Q: The target is an HTH merR-type domain-containing protein from Lactobacillaceae.

Target sequence: MTNGTRSDFQEMFHKGQLTIGISELSRMTGVSPRQLRYWQKKGYIIPKNQDEPGRARIYNMRMVIKAAAMSNLLQTGYTLKAAAAQVDERMQPAQTMYHVLFDRYQGFEVADNGEILVDLGPFDPDPTQELYAKLVDNQAKFELKSKE

Starting minibinder: MNKKALLKFFMYLVKAVIYLTGLDPDSSEEQKEYTKKQLKNIAKLLVEKYGDDDIDDDDKEEILKEMFEMVDEIFDEIKQ

Structure prediction before any mutation:
Amino acid sequence: MTNGTRSDFQEMFHKGQLTIGISELSRMTGVSPRQLRYWQKKGYIIPKNQDEPGRARIYNMRMVIKAAAMSNLLQTGYTLKAAAAQVDERMQPAQTMYHVLFDRYQGFEVADNGEILVDLGPFDPDPTQELYAKLVDNQAKFELKSKE
Amino acid sequence: MNKKALLKFFMYLVKAVIYLTGLDPDSSEEQKEYTKKQLKNIAKLLVEKYGDDDIDDDDKEEILKEMFEMVDEIFDEIKQ
């Protein structure tokens, strides 16, 4: 069906399909390339290709958002270390949510009425049942279905 | 990315930056203006780098104008 467009945006955002080099990161965030290289050296921003030494550094859009937020907090008086810590703390719930969803996610099903059911795997308290999530009137709802 | 996709992605990006910086109605005007400038710079580069090749320069300017208006509208709501 038609759930590919929504999945495409989520995948692009989280898997770093939209990537940039340090010059573009600098122009997007207002942070100088010298400062960005220092932030990378300190571990505050992490290039997508960190495990490939000798290659030009590329960053995903998550790092663009983090660098912009850090630069913003510096303007309000945070130290660099404090700005990085604050942004990481605020990013943590979203990172945890995506990790949980990625670990549980097994696919989509389209019900007869056109509803999309997100398969989240066995329900831990009662593994004979499969946990599904769906949207009803733009609200998330859970369902349990017997696996048999 | 087509126009609809660019605008939708930019909306999510704007909300993420606002959340991560902790911007609220009590934030200084200096911080709010700095953030608006950052988001507008990001909008320019998103359209430039990730717009579909068949989007002409006039359409790119229209998309960018809509992104700038989106930023201004969101920040006007923060002042409440």
């Amino acid at each position: 069906m038609t759930n590919g467009t929504r999945s495409d945006f989520q995948e692009m955002f989280h898997k770093g399909q939209l990537t940039i080099g340090i010059s573009e990161l600098s122009r997007m965030t207002g942070v100088s390339p010298r400062q960005l290289r220092y932030w990378q050296k300190k571990g505050y921003i992490i290039p997508k290709n960190q495990d490939e030494p000798g290659r030009a550094r590329i960053y995903n859009m998550r790092m663009v958002i983090k660098a912009a937020a850090m630069s913003n907090l510096l303007q309000t008086g945070y130290t660099l270390k404090a700005a990085a810590a604050q942004v990481d703390e605020r990013m943590q719930p979203a990172q945890t949510m995506y990790h949980v969803l990625f670990d549980r996610y097994q696919g989509f099903e389209v019900a007869d009425n056109g509803e999309i059911l997100v398969d989240l795997g066995p329900f831990d308290p009662d593994p004979t049942q499969e946990l599904y999530a769906k949207l009803v009137d733009n609200q998330a709802k859970f369902e349990l279905k017997s696996k048999e | 990315m087509n126009k609809k996709a660019l605008l939708k992605f930019f909306m999510y990006l704007v909300k993420a930056v606002i959340y991560l910086t902790g911007l609220d109605p009590d934030s200084s005007e200096e911080q709010k203006e700095y953030t608006k400038k950052q988001l507008k710079n990001i909008a320019k580069l998103l359209v430039e780098k990730y717009g579909d090749d068949d989007i002409d320069d006039d359409d790119k300017e229209e998309i960018l104008k809509e992104m700038f208006e989106m930023v201004d509208e969101i920040f006007d709501e923060i002042k409440q």

A: Every structure described here, and every gain, loss or tie in binding, is computed rather than measured.

Q: Were the binder to carry Gln31→Asp, how would it fare against the starting design?

A: It is predicted to do far worse. Gln31, on the binder's second helix, hydrogen-bonds to target Asn72 and rests against Thr76. The mutant has no reliable placement on the target. Shorter, negatively charged aspartate may suit this neutral patch poorly.

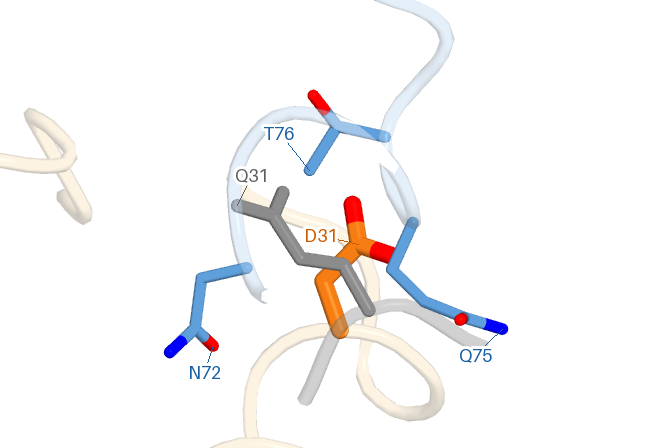
Gln31→Asp near target Asn72, Gln75 and Thr76, with the old side chain gray, the new one orange and target residues blue. These views use one predicted model apiece and draw its polar contacts as dashes; the discussion ignores those that don't recur across predictions.

Q: Does Tyr34→Asp leave affinity intact?

A: No, predicted affinity drops sharply. One turn along that helix, Tyr34 hydrogen-bonds to target Ser71 and lies against Asn72 and Gln75. Again no trustworthy complex emerges, perhaps because a charge is costly to bury here.

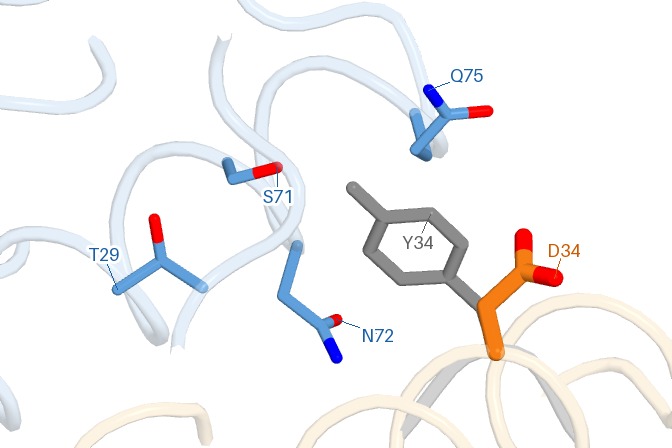
Tyr34→Asp laid onto the earlier design's pose, near target Ser71, Asn72 and Gln75.

Q: After Phe9→Leu + Thr21→Ala + Tyr34→Arg + Gln38→Met, does the binder bind more or less avidly?

A: Neither; predicted binding looks about unchanged. On the first helix, Leu9 trades target Met61 for Phe13, and Ala21 keeps threonine's contacts. Arg34 only grazes target Gln75, while Met38 replaces hydrogen bonds with packing against target Thr29 and Ala68. Gains and losses may cancel.

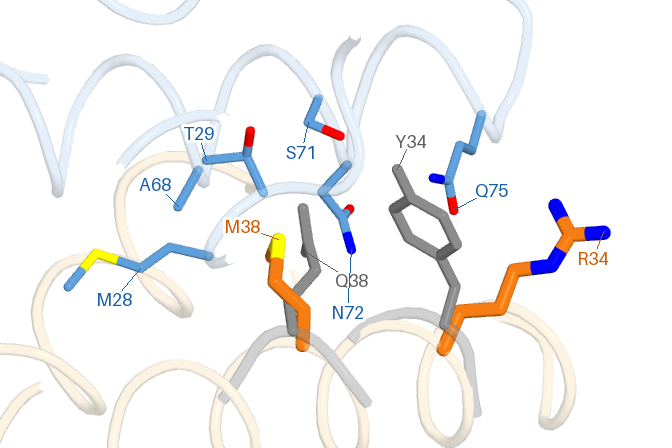
Gln38→Met and Tyr34→Arg near target Thr29, Ala68, Asn72 and Gln75.

Q: How would Phe9→Ile + Leu20→Phe + Tyr34→Ile + Gln38→Ser fare?

A: Worse than the starting design, by prediction. Ile9 loses target Met61. Phe20, on the first helix, reaches target Ile65 and Ala94 but gives up Ala69 and a backbone hydrogen bond to Arg90. Ile34 cannot hydrogen-bond to target Ser71, and little Ser38 retains only its bond to target Asn72. No single mutation can be blamed.

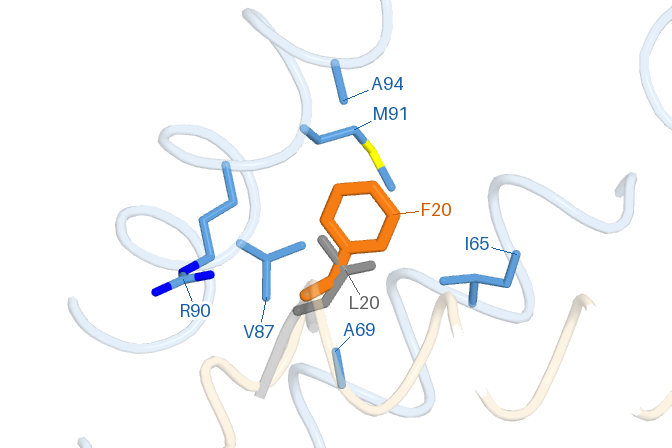
Leu20→Phe among target Ile65, Ala69, Arg90, Met91 and Ala94.

Q: Does Tyr34→Asn preserve affinity?

A: Predicted affinity actually increases, making this the best design so far. Asn34 exchanges the ring's contacts for a hydrogen bond to target Gln75. Elsewhere, binder Thr21 gains a hydrogen bond to target Asn72 as binder Gln31 loses one, and binder Glu48 forms a salt bridge with target Arg27. Asparagine resembles aspartate in size, suggesting that the earlier trouble was charge rather than the missing ring.

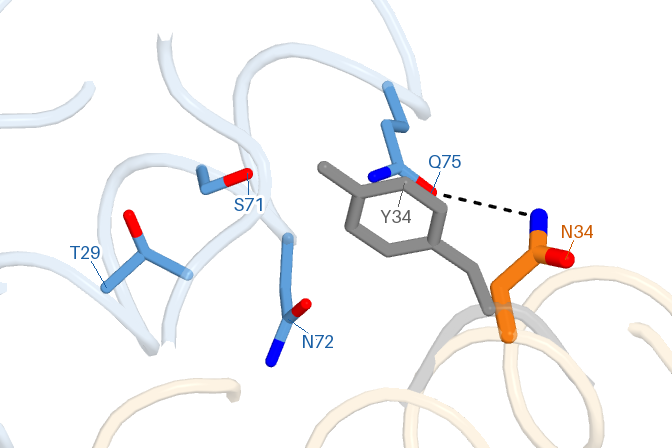
Tyr34→Asn beside target Ser71, Asn72 and Gln75.

Q: Starting from that design, does Leu20→Val + Leu45→Val + Leu46→His + Tyr50→Met bind more or less avidly?

A: Much less avidly, the prediction says, and the binder shifts position. Val20 stays among hydrophobic residues but loses target Arg90. Late in the second helix, Val45 adds target Glu24, His46 makes only glancing contacts, and Met50 abandons target Leu18 and the hydrogen bond to the Thr19 backbone. Loosening separate anchors together may explain the shift.

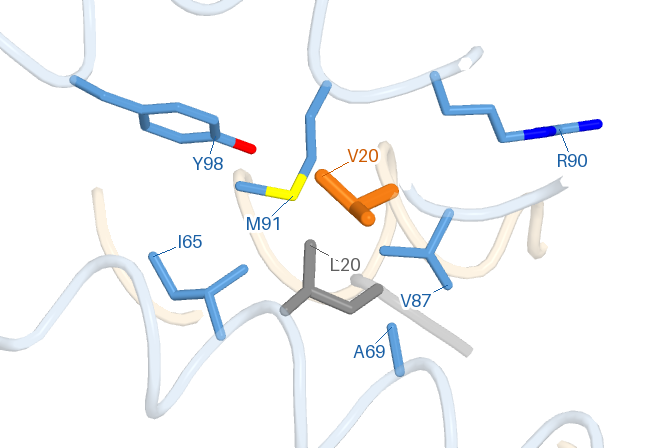
Leu20→Val among target Ile65, Ala69, Val87, Arg90 and Met91.

Q: How would Thr35→Gly compare with the best design so far?

A: It is expected to be far worse. Binder residue 35 merely brushes target Asn72 before and after, so contacts do not explain the drop. Glycine's flexibility may destabilize the second helix.

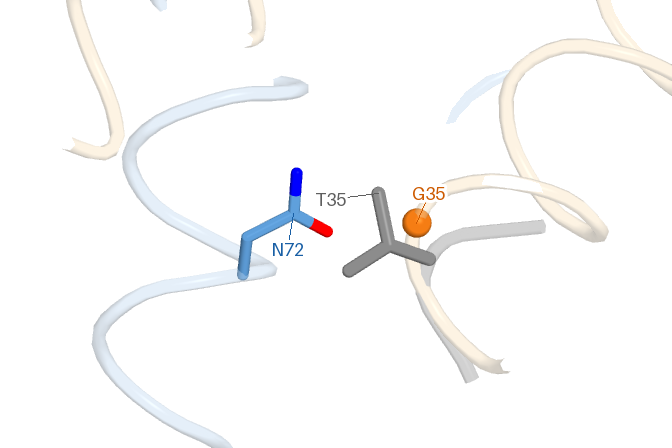
Thr35→Gly beside target Asn72.

Q: Does Phe9→Leu alone leave affinity intact?

A: No, computed affinity falls. The binder's ring lies against target Leu18 and Met61; leucine keeps Leu18 and touches the target's own Phe9, but misses Met61. Binder Val17 also loses target Ile65 and Ala68. Despite new contacts elsewhere, the first helix may sit less snugly.

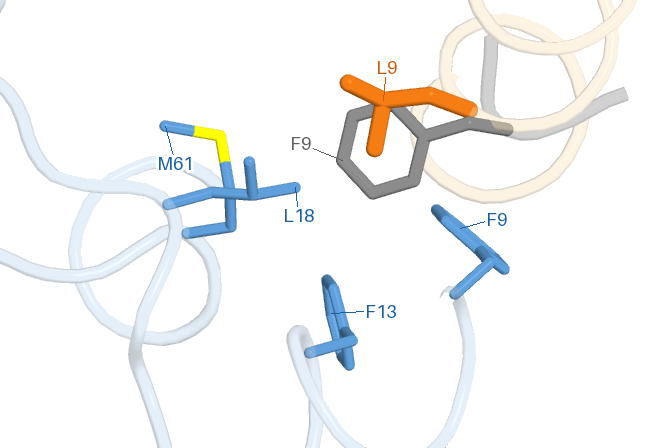
Binder Phe9→Leu among target Phe9, Phe13, Leu18 and Met61.

Q: After Leu13→Arg + Gln31→Arg + Gln38→Tyr + Tyr50→Phe, is binding more or less avid?

A: Far less avid in the prediction, with no dependable bound arrangement. Arg13 brings charge where leucine met hydrophobic target Ile65, and Arg31 does so near target Thr76. Bulky Tyr38 replaces a glutamine bonded to target Ala68 and Asn72, while Phe50 lacks the hydroxyl that reached target Thr19. Any of these could contribute.

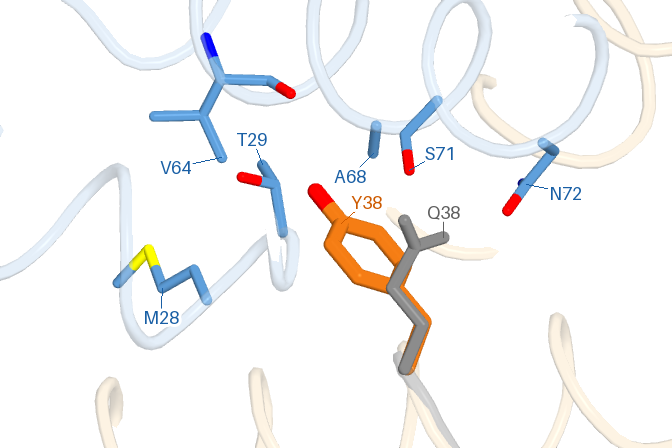
Gln38→Tyr laid onto the earlier design's pose, near target Thr29, Ala68 and Asn72.

Q: Were the binder to carry just Leu45→Val, how would it fare?

A: It is predicted to do better, and becomes the best design so far. Valine keeps leucine's contacts with target Arg27 and Met28 and adds Glu24. Its compact shape may let the helices nestle closer. Evidently this mutation can help, although it appeared in an earlier, much poorer combination.

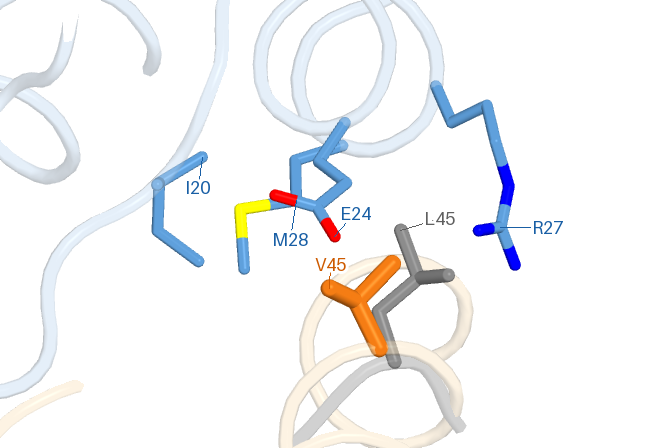
Leu45→Val against target Glu24, Arg27 and Met28.

Q: On top of Val45, does Lys8→Glu + Phe9→Leu + Thr35→Ala + Gln38→Met preserve affinity?

A: Modelled affinity rises, so all four carry forward in the best design so far. Glu8 newly touches target Phe9, Leu9 meets target Phe9, Leu18 and Met61, and binder Tyr12 gains target Phe13 and Ile65. Ala35 only skims target Asn72 but, unlike glycine, favors a helix. Met38 sheds glutamine's hydrogen bonds while still covering target Thr29 and Ala68. Broader hydrophobic contact may be responsible, though credit belongs to the set: Leu9 alone was unfavorable in an earlier background.

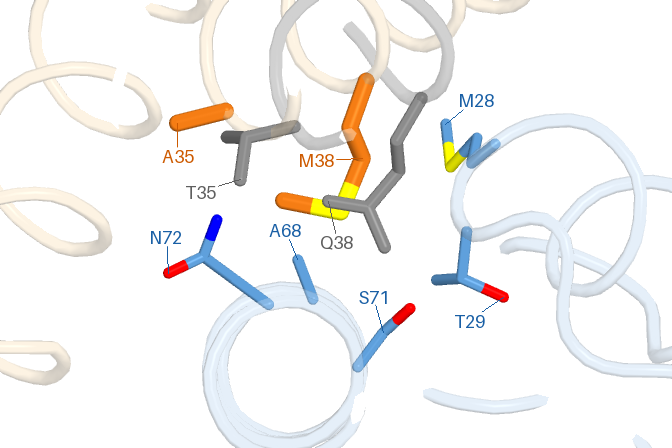
Gln38→Met and Thr35→Ala near target Thr29, Ala68 and Asn72.

Q: After Asn2→Ser, does it bind more or less avidly?

A: Apparently neither; the prediction is about level. Neither residue holds a lasting target contact from the binder's opening loop.

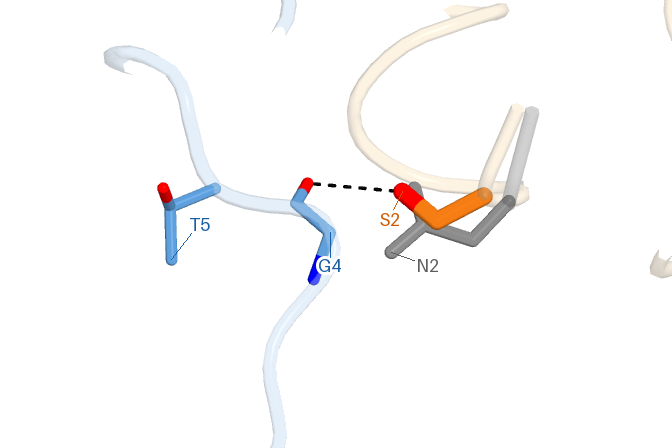
Asn2→Ser with target Gly4 and Thr5.

Q: How would Asn2→Ser + Leu7→Lys + Glu33→Gln + Phe68→Asn fare?

A: Likely on par with the best design so far, by prediction. These positions, spread over the binder's opening loop and three helices, do not consistently touch the target before or after, which probably explains the tolerance.

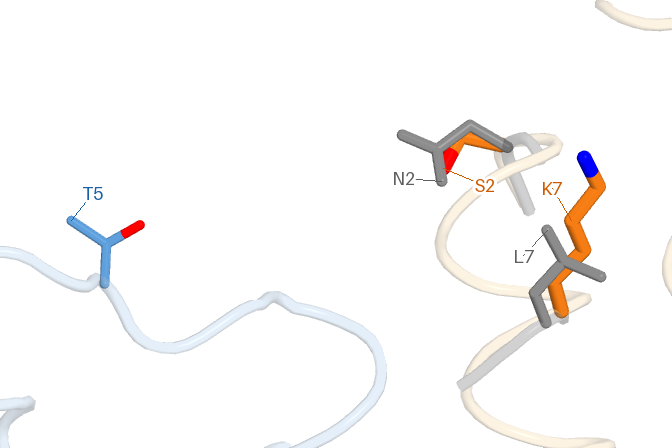
Asn2→Ser and Leu7→Lys with target Thr5.

Q: Does Ala16→Lys + Tyr50→Phe + Gly51→Ala + Ile78→Val leave affinity intact?

A: Yes, predicted affinity holds, without a gain to carry forward. Lys16, on the first helix, keeps alanine's contact with target Ile65. Phe50 loses the hydrogen bond to target Thr19 but adds Ile20 and Met61 alongside Leu18, possibly compensating. Binder positions 51 and 78 stay out of the interface.

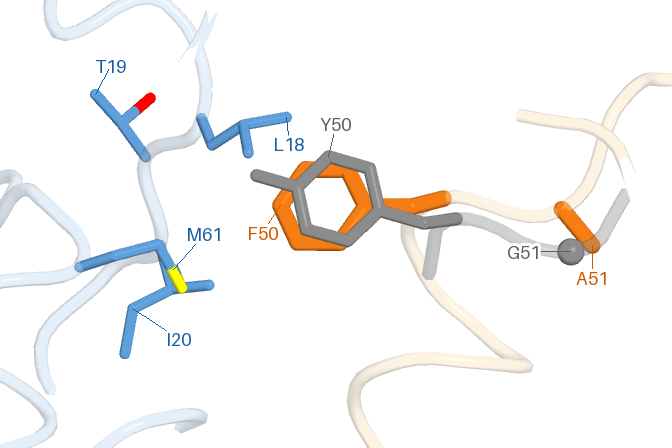
Tyr50→Phe and Gly51→Ala near target Leu18, Thr19, Ile20 and Met61.

Q: After Tyr19→Phe + Ile42→Val + Leu46→Lys + Tyr50→Phe, is binding more or less avid?

A: Much less avid, as modelled. Phe19 still meets target Arg90 and Val42 still meets target Met28, but Lys46 loses Met28. Phe50 touches target Gln17 and Leu18 without bonding to Thr19, and binder Asn34 loses its hydrogen bond to target Gln75. Since Phe50 was tolerated in another combination, replacing hydrophobic Leu46 with a charge is a plausible but unproven cause.

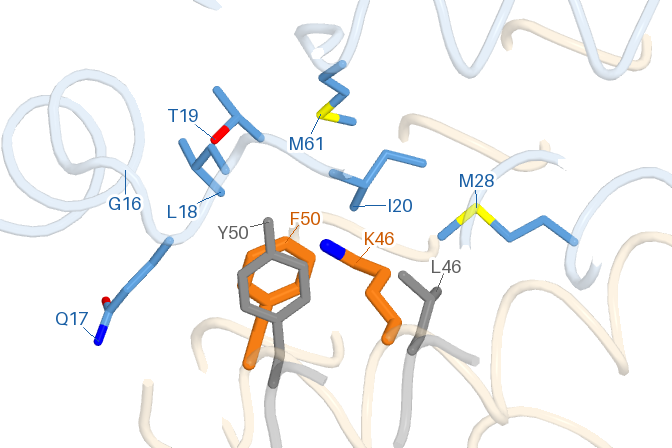
Tyr50→Phe and Leu46→Lys near target Gln17, Leu18, Thr19 and Met28.

Q: How would Ala16→Lys fare by itself?

A: About the same as the best design so far, by prediction, so it is not kept. Both residues touch target Ile65. Lysine's hydrocarbon stem may supply that contact while its charge stays exposed.

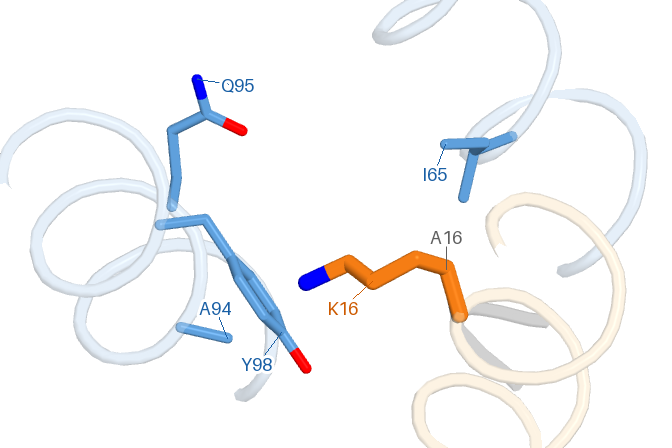
Ala16→Lys near target Ile65, Ala94, Gln95 and Tyr98.

Q: Which design is best overall?

A: The one carrying Lys8→Glu + Phe9→Leu + Tyr34→Asn + Thr35→Ala + Gln38→Met + Leu45→Val. It is predicted to bind far better than the starting design, with a confidently modelled interface.

Final sequence: MNKKALLELFMYLVKAVIYLTGLDPDSSEEQKENAKKMLKNIAKVLVEKYGDDDIDDDDKEEILKEMFEMVDEIFDEIKQ

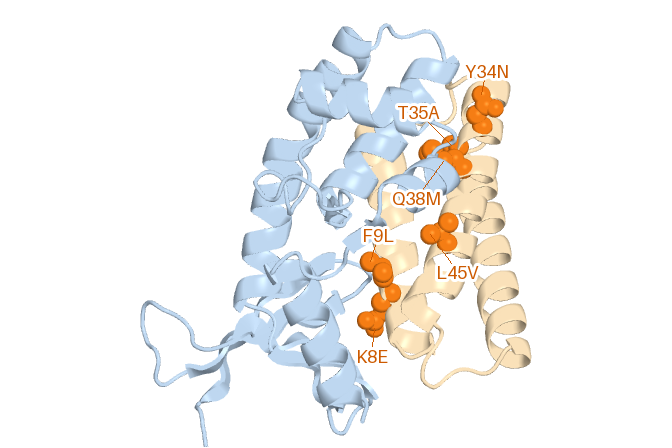
The final complex, with the target pale blue, the binder pale orange and side chains that differ from the start as orange spheres.

Q: What does this target want from a binder?

A: The predictions favor a largely hydrophobic first-helix face: binder Leu9, Tyr12, Leu13 and Leu20 cover target Phe13, Leu18, Met61, Ile65 and Met91, while Tyr19 and Leu20 meet target Arg90. Leu9 is supported only alongside its companion mutations.

On the second helix, they favor neutral amides at binder positions 31 and 34, facing target Asn72 and Gln75, then Ala35 and Met38 as part of that same combination. Compact Val45 joins Ile42 and Leu46 around target Met28. Binder Glu48 and Lys49 pair with target Arg27 and Glu24, and an aromatic residue at binder position 50 covers target Leu18.

They disfavor aspartate at binder positions 31 and 34, and glycine at 35. Charged or polar replacements for binder Leu13 and Leu46 also look risky, though these appeared only in combinations. Changes away from the interface made little predicted difference.